Side-chain preferences of a nanobody against an SRPBCC family protein

The surface that the nanobody covers on its target, an SRPBCC family protein from Nocardia brasiliensis, is formed by strands and adjoining loops, where valines lie among acidic and basic side chains. All structures and outcomes described here are computed, with binding judged from predicted interfaces rather than measured.

Target sequence: MASVRKELVVDADPAEIWDIIRDFADGPTRMAPGFAVRSALAEPGYRVVDFADGSVLRERLVVIEENERRFVYSIVGGSVTPEHNNACMQVFPHGDGQTRFVWTHDVLPDALAEPFGAAMDNGLAVFGRSISTSTL

Starting nanobody: QVQLQESGGGLVQAGGSLRLSCKASGIVSSIYKRTWYRQAPGKERELVALIYSDGGIFTVDSVKGRFTISRDNVQNTVYLEMNNLKPEDTAVYYCNAVIGRDYDDYWGQGTQVTVSS

Folding the sequences together gives this model.
Amino acid sequence: MASVRKELVVDADPAEIWDIIRDFADGPTRMAPGFAVRSALAEPGYRVVDFADGSVLRERLVVIEENERRFVYSIVGGSVTPEHNNACMQVFPHGDGQTRFVWTHDVLPDALAEPFGAAMDNGLAVFGRSISTSTL
Amino acid sequence: QVQLQESGGGLVQAGGSLRLSCKASGIVSSIYKRTWYRQAPGKERELVALIYSDGGIFTVDSVKGRFTISRDNVQNTVYLEMNNLKPEDTAVYYCNAVIGRDYDDYWGQGTQVTVSS
Repeated sequence: MASVRKELVVDADPAEIWDIIRDFADGPTRMAPGFAVRSALAEPGYRVVDFADGSVLRERLVVIEENERRFVYSIVGGSVTPEHNNACMQVFPHGDGQTRFVWTHDVLPDALAEPFGAAMDNGLAVFGRSISTSTL
Repeated sequence: QVQLQESGGGLVQAGGSLRLSCKASGIVSSIYKRTWYRQAPGKERELVALIYSDGGIFTVDSVKGRFTISRDNVQNTVYLEMNNLKPEDTAVYYCNAVIGRDYDDYWGQGTQVTVSS
């Protein structure tokens, strides 16, 4: 089992960031427009997310914890089908008017950690730019 | 099983045009999207254009305005109309389909496009 953790501090209130993250249907395209190019509900509890490189992920909702601003999902199919995946996005206050965003993926096989980490870096770069150029 | 077969590749002079076709055969019950990729020698495979089941289209900037994806749902065929071809468009072009509840990928064998200067 390998685990990848990425963090980003953004200049927006935690509630504004959480409103994006908690949106299971549209969150990915709101979070990272241009990196995620389409997101939609499939059957109940699942979404399908398309990326600019042509890849597709089918993701199962695990839990939304409103009080903790914690969103947990799992990649279950598409361009990659991990043996195991648990992904968590969590939103924390970071001083006045800022948010610390924490994103983890736990994966099997371990070889998925590197490509997942690279994709997460690319997504966070878009997320950071999107927040910097937007009033939300 | 789904099988994809590309056709329409060949040799063409710069500024010329080609139309690629990709016919899907087999049990094709839940197509999510159809995509053209290309791979030049020594390069990674890259997305060119795609069309979703609802008709939504995406085309990469490097070919936008020159390449057009379209489809014929009766014949289960997608097309890539390539105009104003340049030597840098030389590649093997692959079609791809994402199908079913598990969003499985299916790939054709590829068709060569060669653009001479």

Residues are numbered sequentially along each chain, not by an antibody scheme. In the starting model, the binder's Tyr32 and Lys33 in CDR1 and Tyr52 in CDR2 converge on target Asp50. Binder Asp54 and Arg101 form salt bridges with target Arg38 and Glu43, respectively, while framework Leu47 rests on target Asp53. In CDR3, Tyr103 lies across the target's Val48, Val56 and Arg58. Each candidate is built from and compared with the reference, the best design so far, which is initially this nanobody.

The first candidate, Y52Q, greatly underperforms in silico. In the reference, the Tyr52 ring lies against target Arg38 and Asp50 and hydrogen-bonds to the latter. Glutamine can also donate a hydrogen bond, but it has no broad, rigid face, which may be why no reliable binding arrangement emerges.

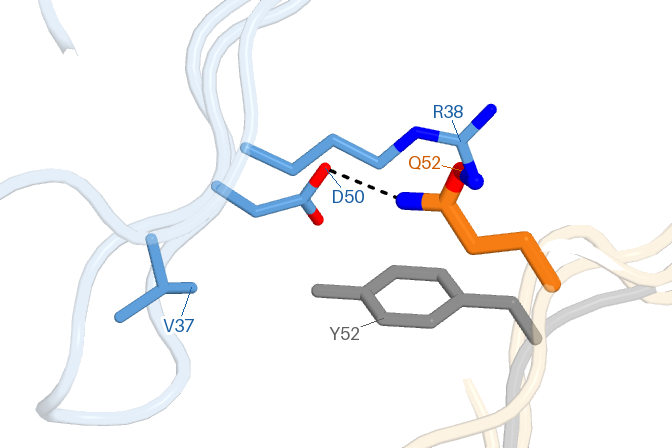
Y52Q beside target Val37, Arg38 and Asp50, with the old side chain in gray, the new one in orange and target residues in blue. Dashes in these pictures mark polar contacts in a single prediction; the discussion ignores those that don't recur across predictions.

Y32L/Y103E is computed to be strongly unfavorable. Binder Tyr32 normally covers target Val48, Asp50 and Val56 and hydrogen-bonds to Asp50, while Tyr103 covers the same valines. The candidate removes both rings and introduces a charge at a largely nonpolar spot. Its placement is uncertain, and the contributions of the swaps cannot be separated.

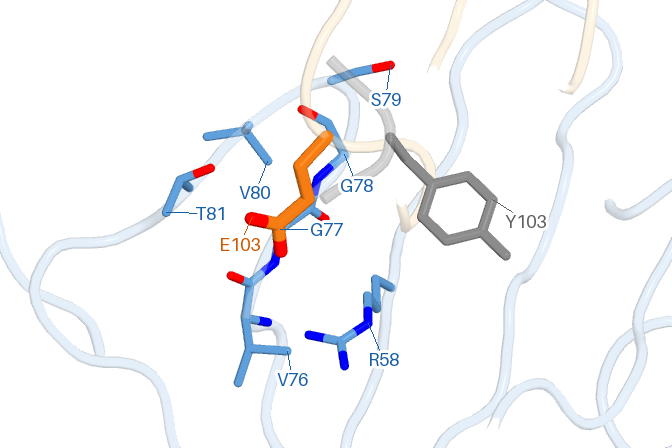
Y103E, overlaid on the earlier design's pose, near target Arg58, Gly78 and Ser79.

With Y52Q/D105K, the modelled interface deteriorates sharply, and the binder has no dependable position on the target. Asp105, in CDR3, only grazes target Ser79 in the reference. Since Y52Q alone has a similar effect, the lysine evidently does not compensate, but little else can be said of it.

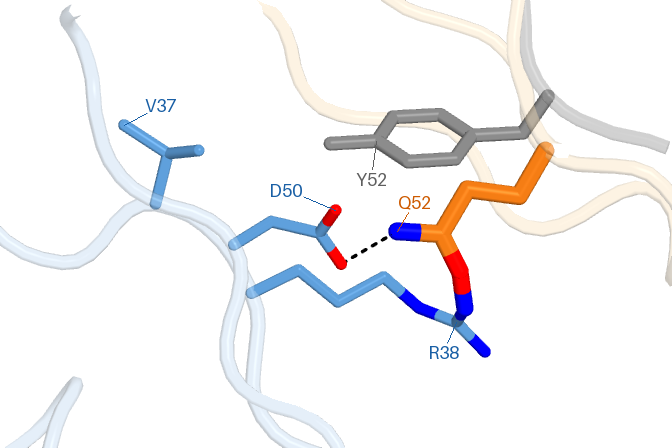
Y52Q with target Val37, Arg38 and Asp50.

D105H is predicted to impair binding. Where the aspartate just brushes target Ser79, histidine lies against it and forms a hydrogen bond, but binder Lys33 loses touch with target Val56. A gain at the edge may be offset nearer the center, although the contacts do not settle the matter. The starting nanobody remains the reference.

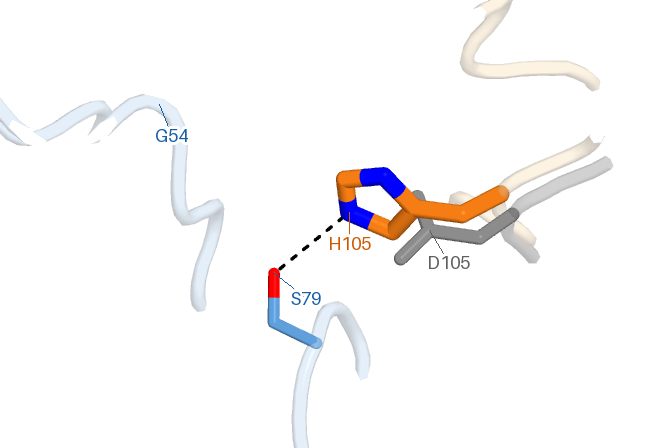
D105H with target Gly54 and Ser79.

Y103F outperforms the starting design in silico and becomes the reference. Phenylalanine keeps the tyrosine's contacts with target Val48, Val56 and Arg58 and also reaches Gly78. The gain comes even though binder Tyr32 parts from target Val48 and binder Lys33 from target Val56. The tyrosine hydroxyl had no evident hydrogen-bond partner on the target, so a wholly nonpolar ring plausibly fits this patch better.

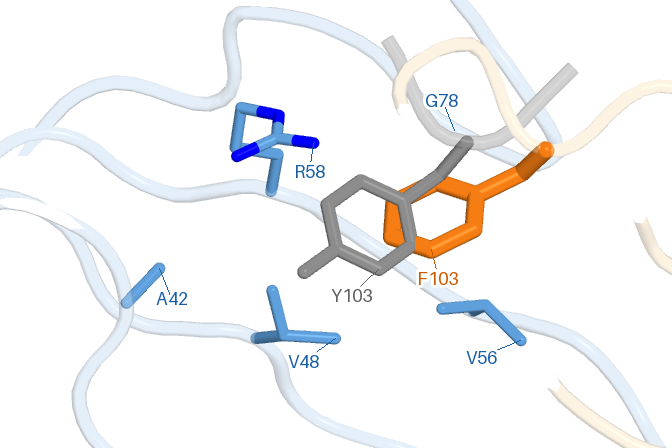
Y103F among target Val48, Val56, Arg58 and Gly78.

K33D is predicted to destabilize the complex severely. Binder Lys33 forms a salt bridge with target Asp50 and a hydrogen bond to the backbone of target Gly54. Aspartate is shorter and oppositely charged, so it probably forfeits both interactions and repels Asp50. No convincing complex is obtained.

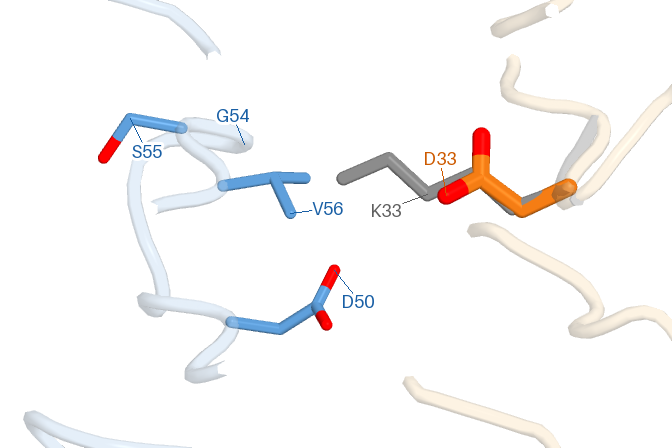
K33D, superimposed on the earlier design's pose, with target Asp50, Gly54 and Val56.

The candidate Y32F/R101Y underperforms by a wide margin in silico, with no trustworthy docking arrangement. The swap in CDR1 removes the hydroxyl with which Tyr32 can hydrogen-bond to target Asp50. The swap in CDR3 removes the charge that pairs Arg101 with target Glu43, although it also relieves a close approach to the positive target Arg58. Either lost interaction could be responsible.

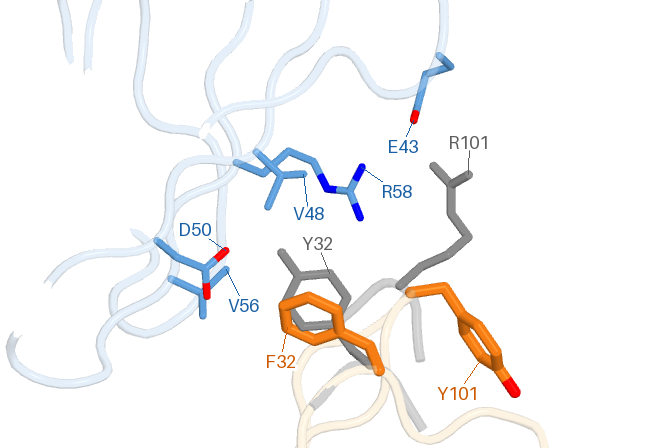
Y32F/R101Y, set on the earlier design's pose, with target Glu43, Asp50 and Arg58.

Y32A/K33S is computed to be highly unfavorable. The original CDR1 pair supplies a hydrogen bond and a salt bridge to target Asp50, together with contacts to target Val56 and Gly54. Alanine and serine are probably too short to replace these, which would explain why the model cannot place the binder with any certainty.

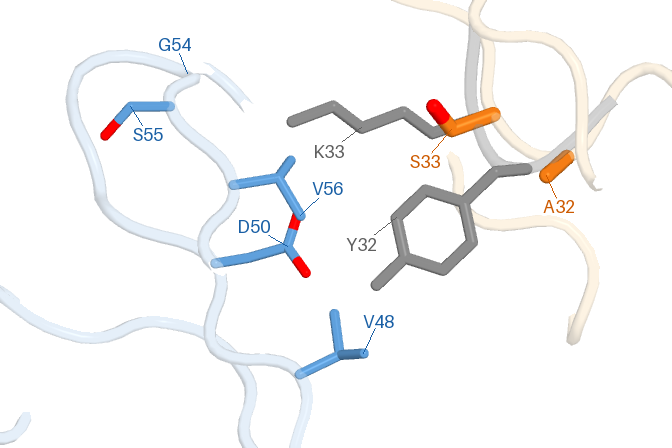
Y32A/K33S, mapped onto the earlier design's pose, with target Asp50, Gly54 and Val56.

Under D54P, the modelled interface deteriorates greatly and no credible binding mode remains. Binder Asp54, in CDR2, forms a salt bridge with target Arg38. Proline cannot do so, and it also restricts the backbone, so the cause may be lost charge, a distorted loop or both.

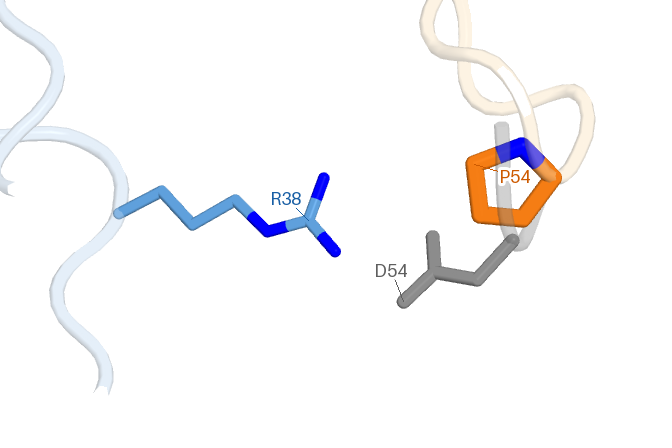
D54P next to target Arg38.

Y32E is predicted to impair binding drastically. Binder Tyr32 lies on target Asp50 and Val56 and hydrogen-bonds to Asp50, whereas glutamate would bring a second carboxylate close to that residue. The binder's position becomes uncertain, as it does with K33D, suggesting that this part of CDR1 tolerates negative charge poorly.

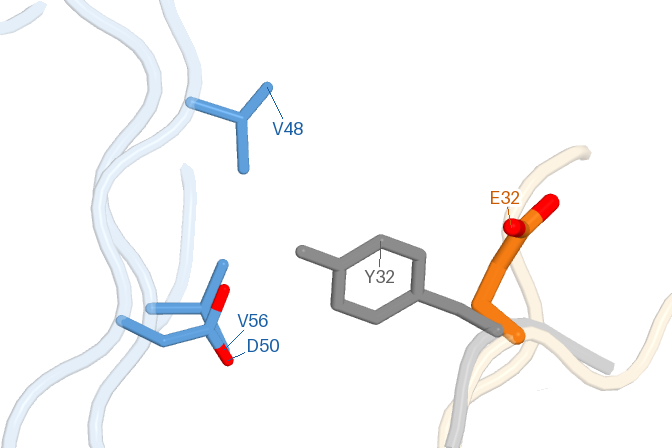
Y32E, overlaid on the earlier design's pose, with target Val48, Asp50 and Val56.

K33R/V98L is predicted to stabilize the complex, and both swaps are carried forward. Binder Arg33 preserves the salt bridge to target Asp50 and the hydrogen bond to the target's Gly54 backbone, and it now also rests against Gly54. In CDR3, Val98 has no persistent target contact, whereas the longer leucine just reaches target Val56. Each swap keeps the original chemistry while extending its reach, but neither is tested alone, so the gain belongs to the pair.

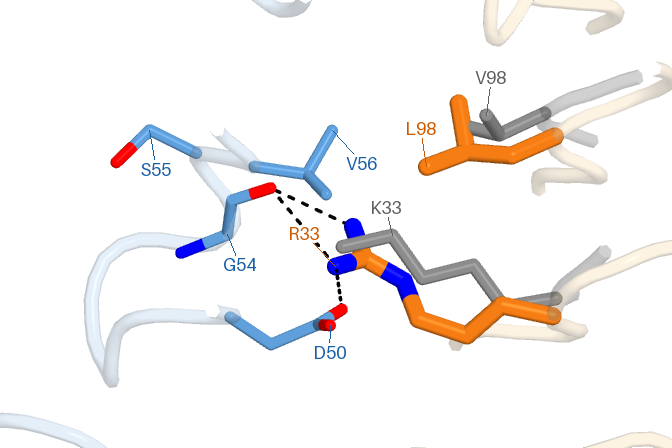
K33R/V98L with target Asp50, Gly54 and Val56.

R33Y/F103M is computed to be very unfavorable. Tyrosine at binder position 33 cannot reproduce the arginine's salt bridge with target Asp50, and methionine puts a flexible chain in place of the ring on target Val48 and Val56. With no reliable model of the complex, it is unclear which change matters more.

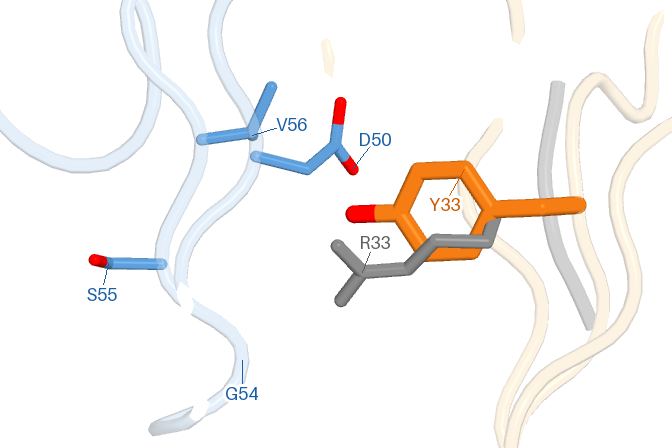
R33Y, superimposed on the earlier design's pose, with target Asp50, Gly54 and Val56.

On its own, Y32L underperforms heavily in silico, again leaving the binder without a settled position. In the current reference, Tyr32 lies against target Asp50 and hydrogen-bonds to it. Leucine offers neither a donor nor a flat ring. Together with Y32E, this suggests that neither nonpolar bulk nor polarity alone substitutes for this tyrosine.

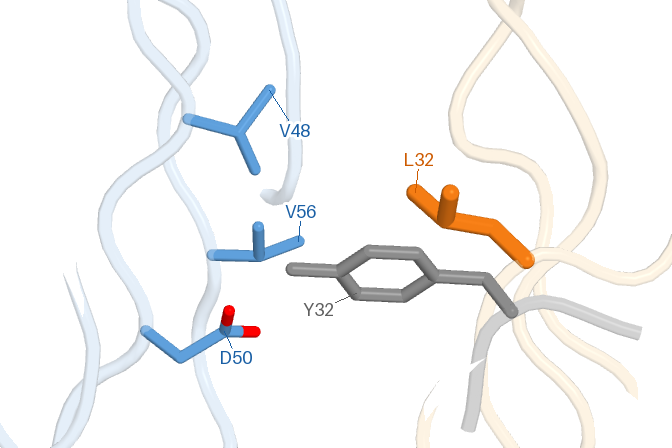
Y32L with target Val48, Asp50 and Val56.

With Y52F, the modelled interface improves, and this candidate becomes the reference. The binder's ring still lies against target Arg38 and Asp50, but its hydrogen bond to Asp50 is gone. Set beside Y52Q, the result implies that the ring matters more than the hydroxyl. The contacts do not explain the gain itself, though Asp50 may already be well served by binder Tyr32 and Arg33.

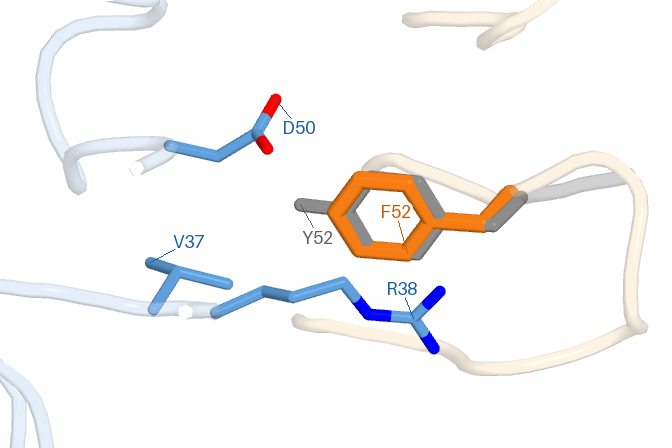
Y52F beside target Val37, Arg38 and Asp50.

F103H is predicted to destabilize the complex. Histidine stays on target Val48 and Val56 but gives up the phenylalanine's contacts with target Arg58 and Gly78. A smaller, more polar ring appears to cover this patch less well.

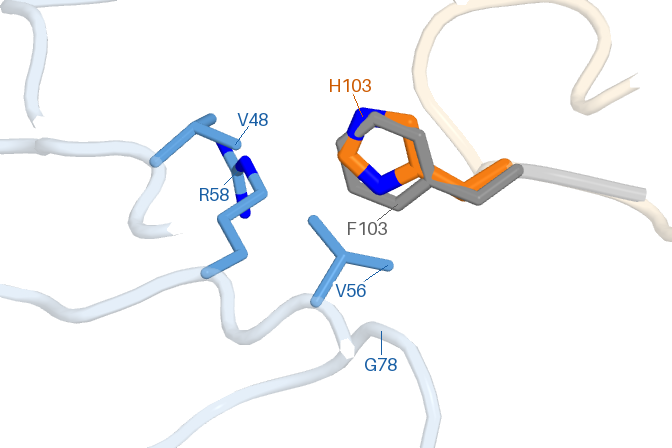
F103H among target Val48, Val56, Arg58 and Gly78.

F103E is predicted to impair binding severely. The glutamate holds no lasting contact with the target, not even with the oppositely charged Arg58. Binder Arg101 also moves away from that arginine, losing a backbone-mediated hydrogen bond. The phenyl ring therefore seems both to cover the valines and to help position the rest of CDR3.

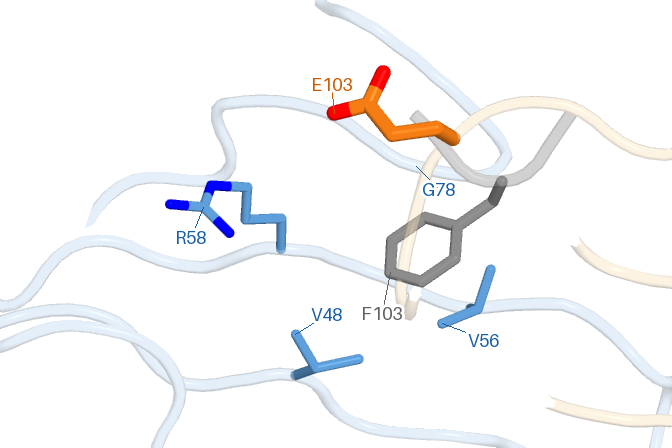
F103E with target Val48, Val56, Arg58 and Gly78.

The candidate F58D underperforms the reference in silico. Binder Phe58, in CDR2, rests on target Val37 and Ala52, while aspartate retains only the contact with Val37. A short, charged side chain is probably a poor match for these nonpolar neighbors, and the phenylalanine is kept.

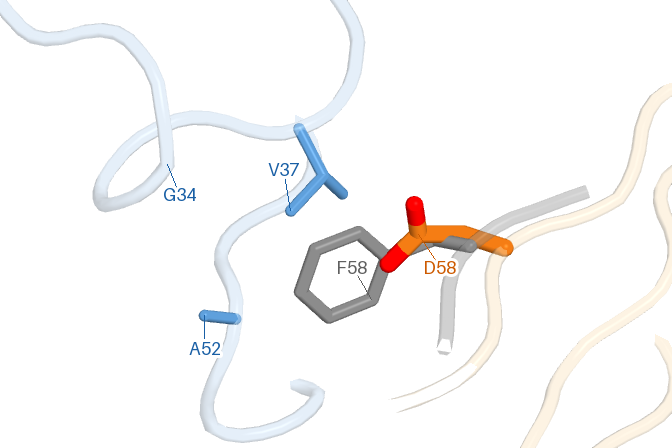
F58D near target Gly34, Val37 and Ala52.

F52I/F103V is computed to be strongly unfavorable. Binder Ile52 still touches target Arg38 but no longer Asp50, and binder Val103 keeps target Val56 and Gly78 while losing Val48 and Arg58. Both replacements are nonpolar, so the loss more likely reflects size and shape, although it cannot be assigned to either swap.

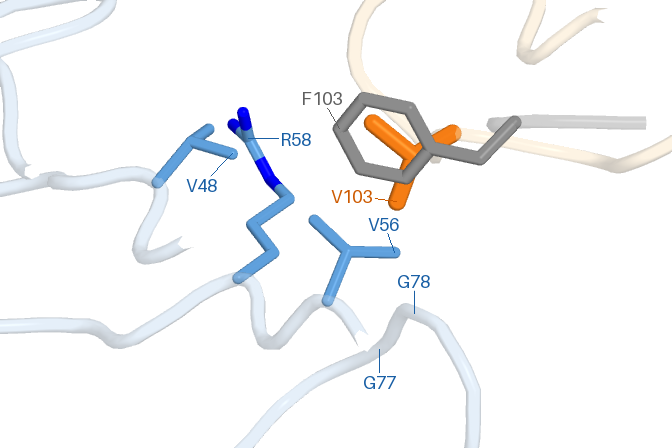
F103V with target Val48, Val56, Arg58 and Gly78.

The best design overall is thus K33R/Y52F/V98L/Y103F. It far outperforms the starting nanobody in silico, and its interface is predicted with confidence.

Final nanobody: QVQLQESGGGLVQAGGSLRLSCKASGIVSSIYRRTWYRQAPGKERELVALIFSDGGIFTVDSVKGRFTISRDNVQNTVYLEMNNLKPEDTAVYYCNALIGRDFDDYWGQGTQVTVSS

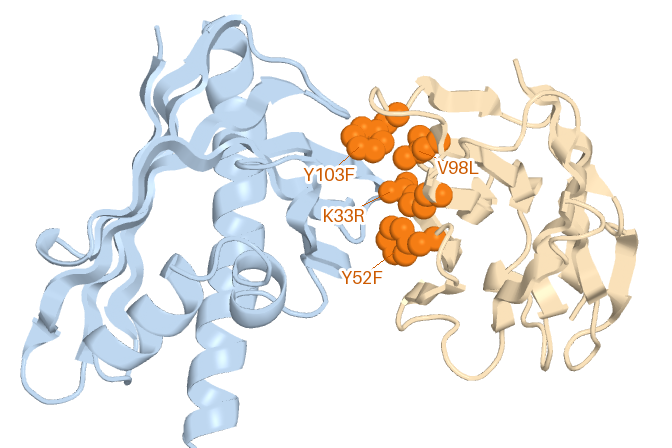
The final complex, with the target in pale blue, the binder in pale orange and the side chains that differ from the start as orange spheres.

The predictions favor a binder that surrounds target Asp50, with tyrosine at position 32 to hydrogen-bond to it and a long, positive side chain at 33 to form a salt bridge. The best design has arginine there, introduced together with Leu98, which lies on target Val56. Phenylalanine is preferred at binder position 52 against target Arg38 and Asp50, at 58 against target Val37 and Ala52, and at 103 across target Val48, Val56, Arg58 and Gly78. Binder Asp54 and Arg101 supply charges complementary to target Arg38 and Glu43, though Arg101 is only ever changed alongside another residue.

The models disfavor acidic side chains at binder positions 32, 33, 58 and 103, proline at 54, histidine at 105, and smaller or non-aromatic replacements for the rings at 32, 52 and 103. An added hydrogen bond is no guarantee of improvement: this surface is predicted to reward well-placed aromatic rings and matched charges more reliably than extra polar contacts.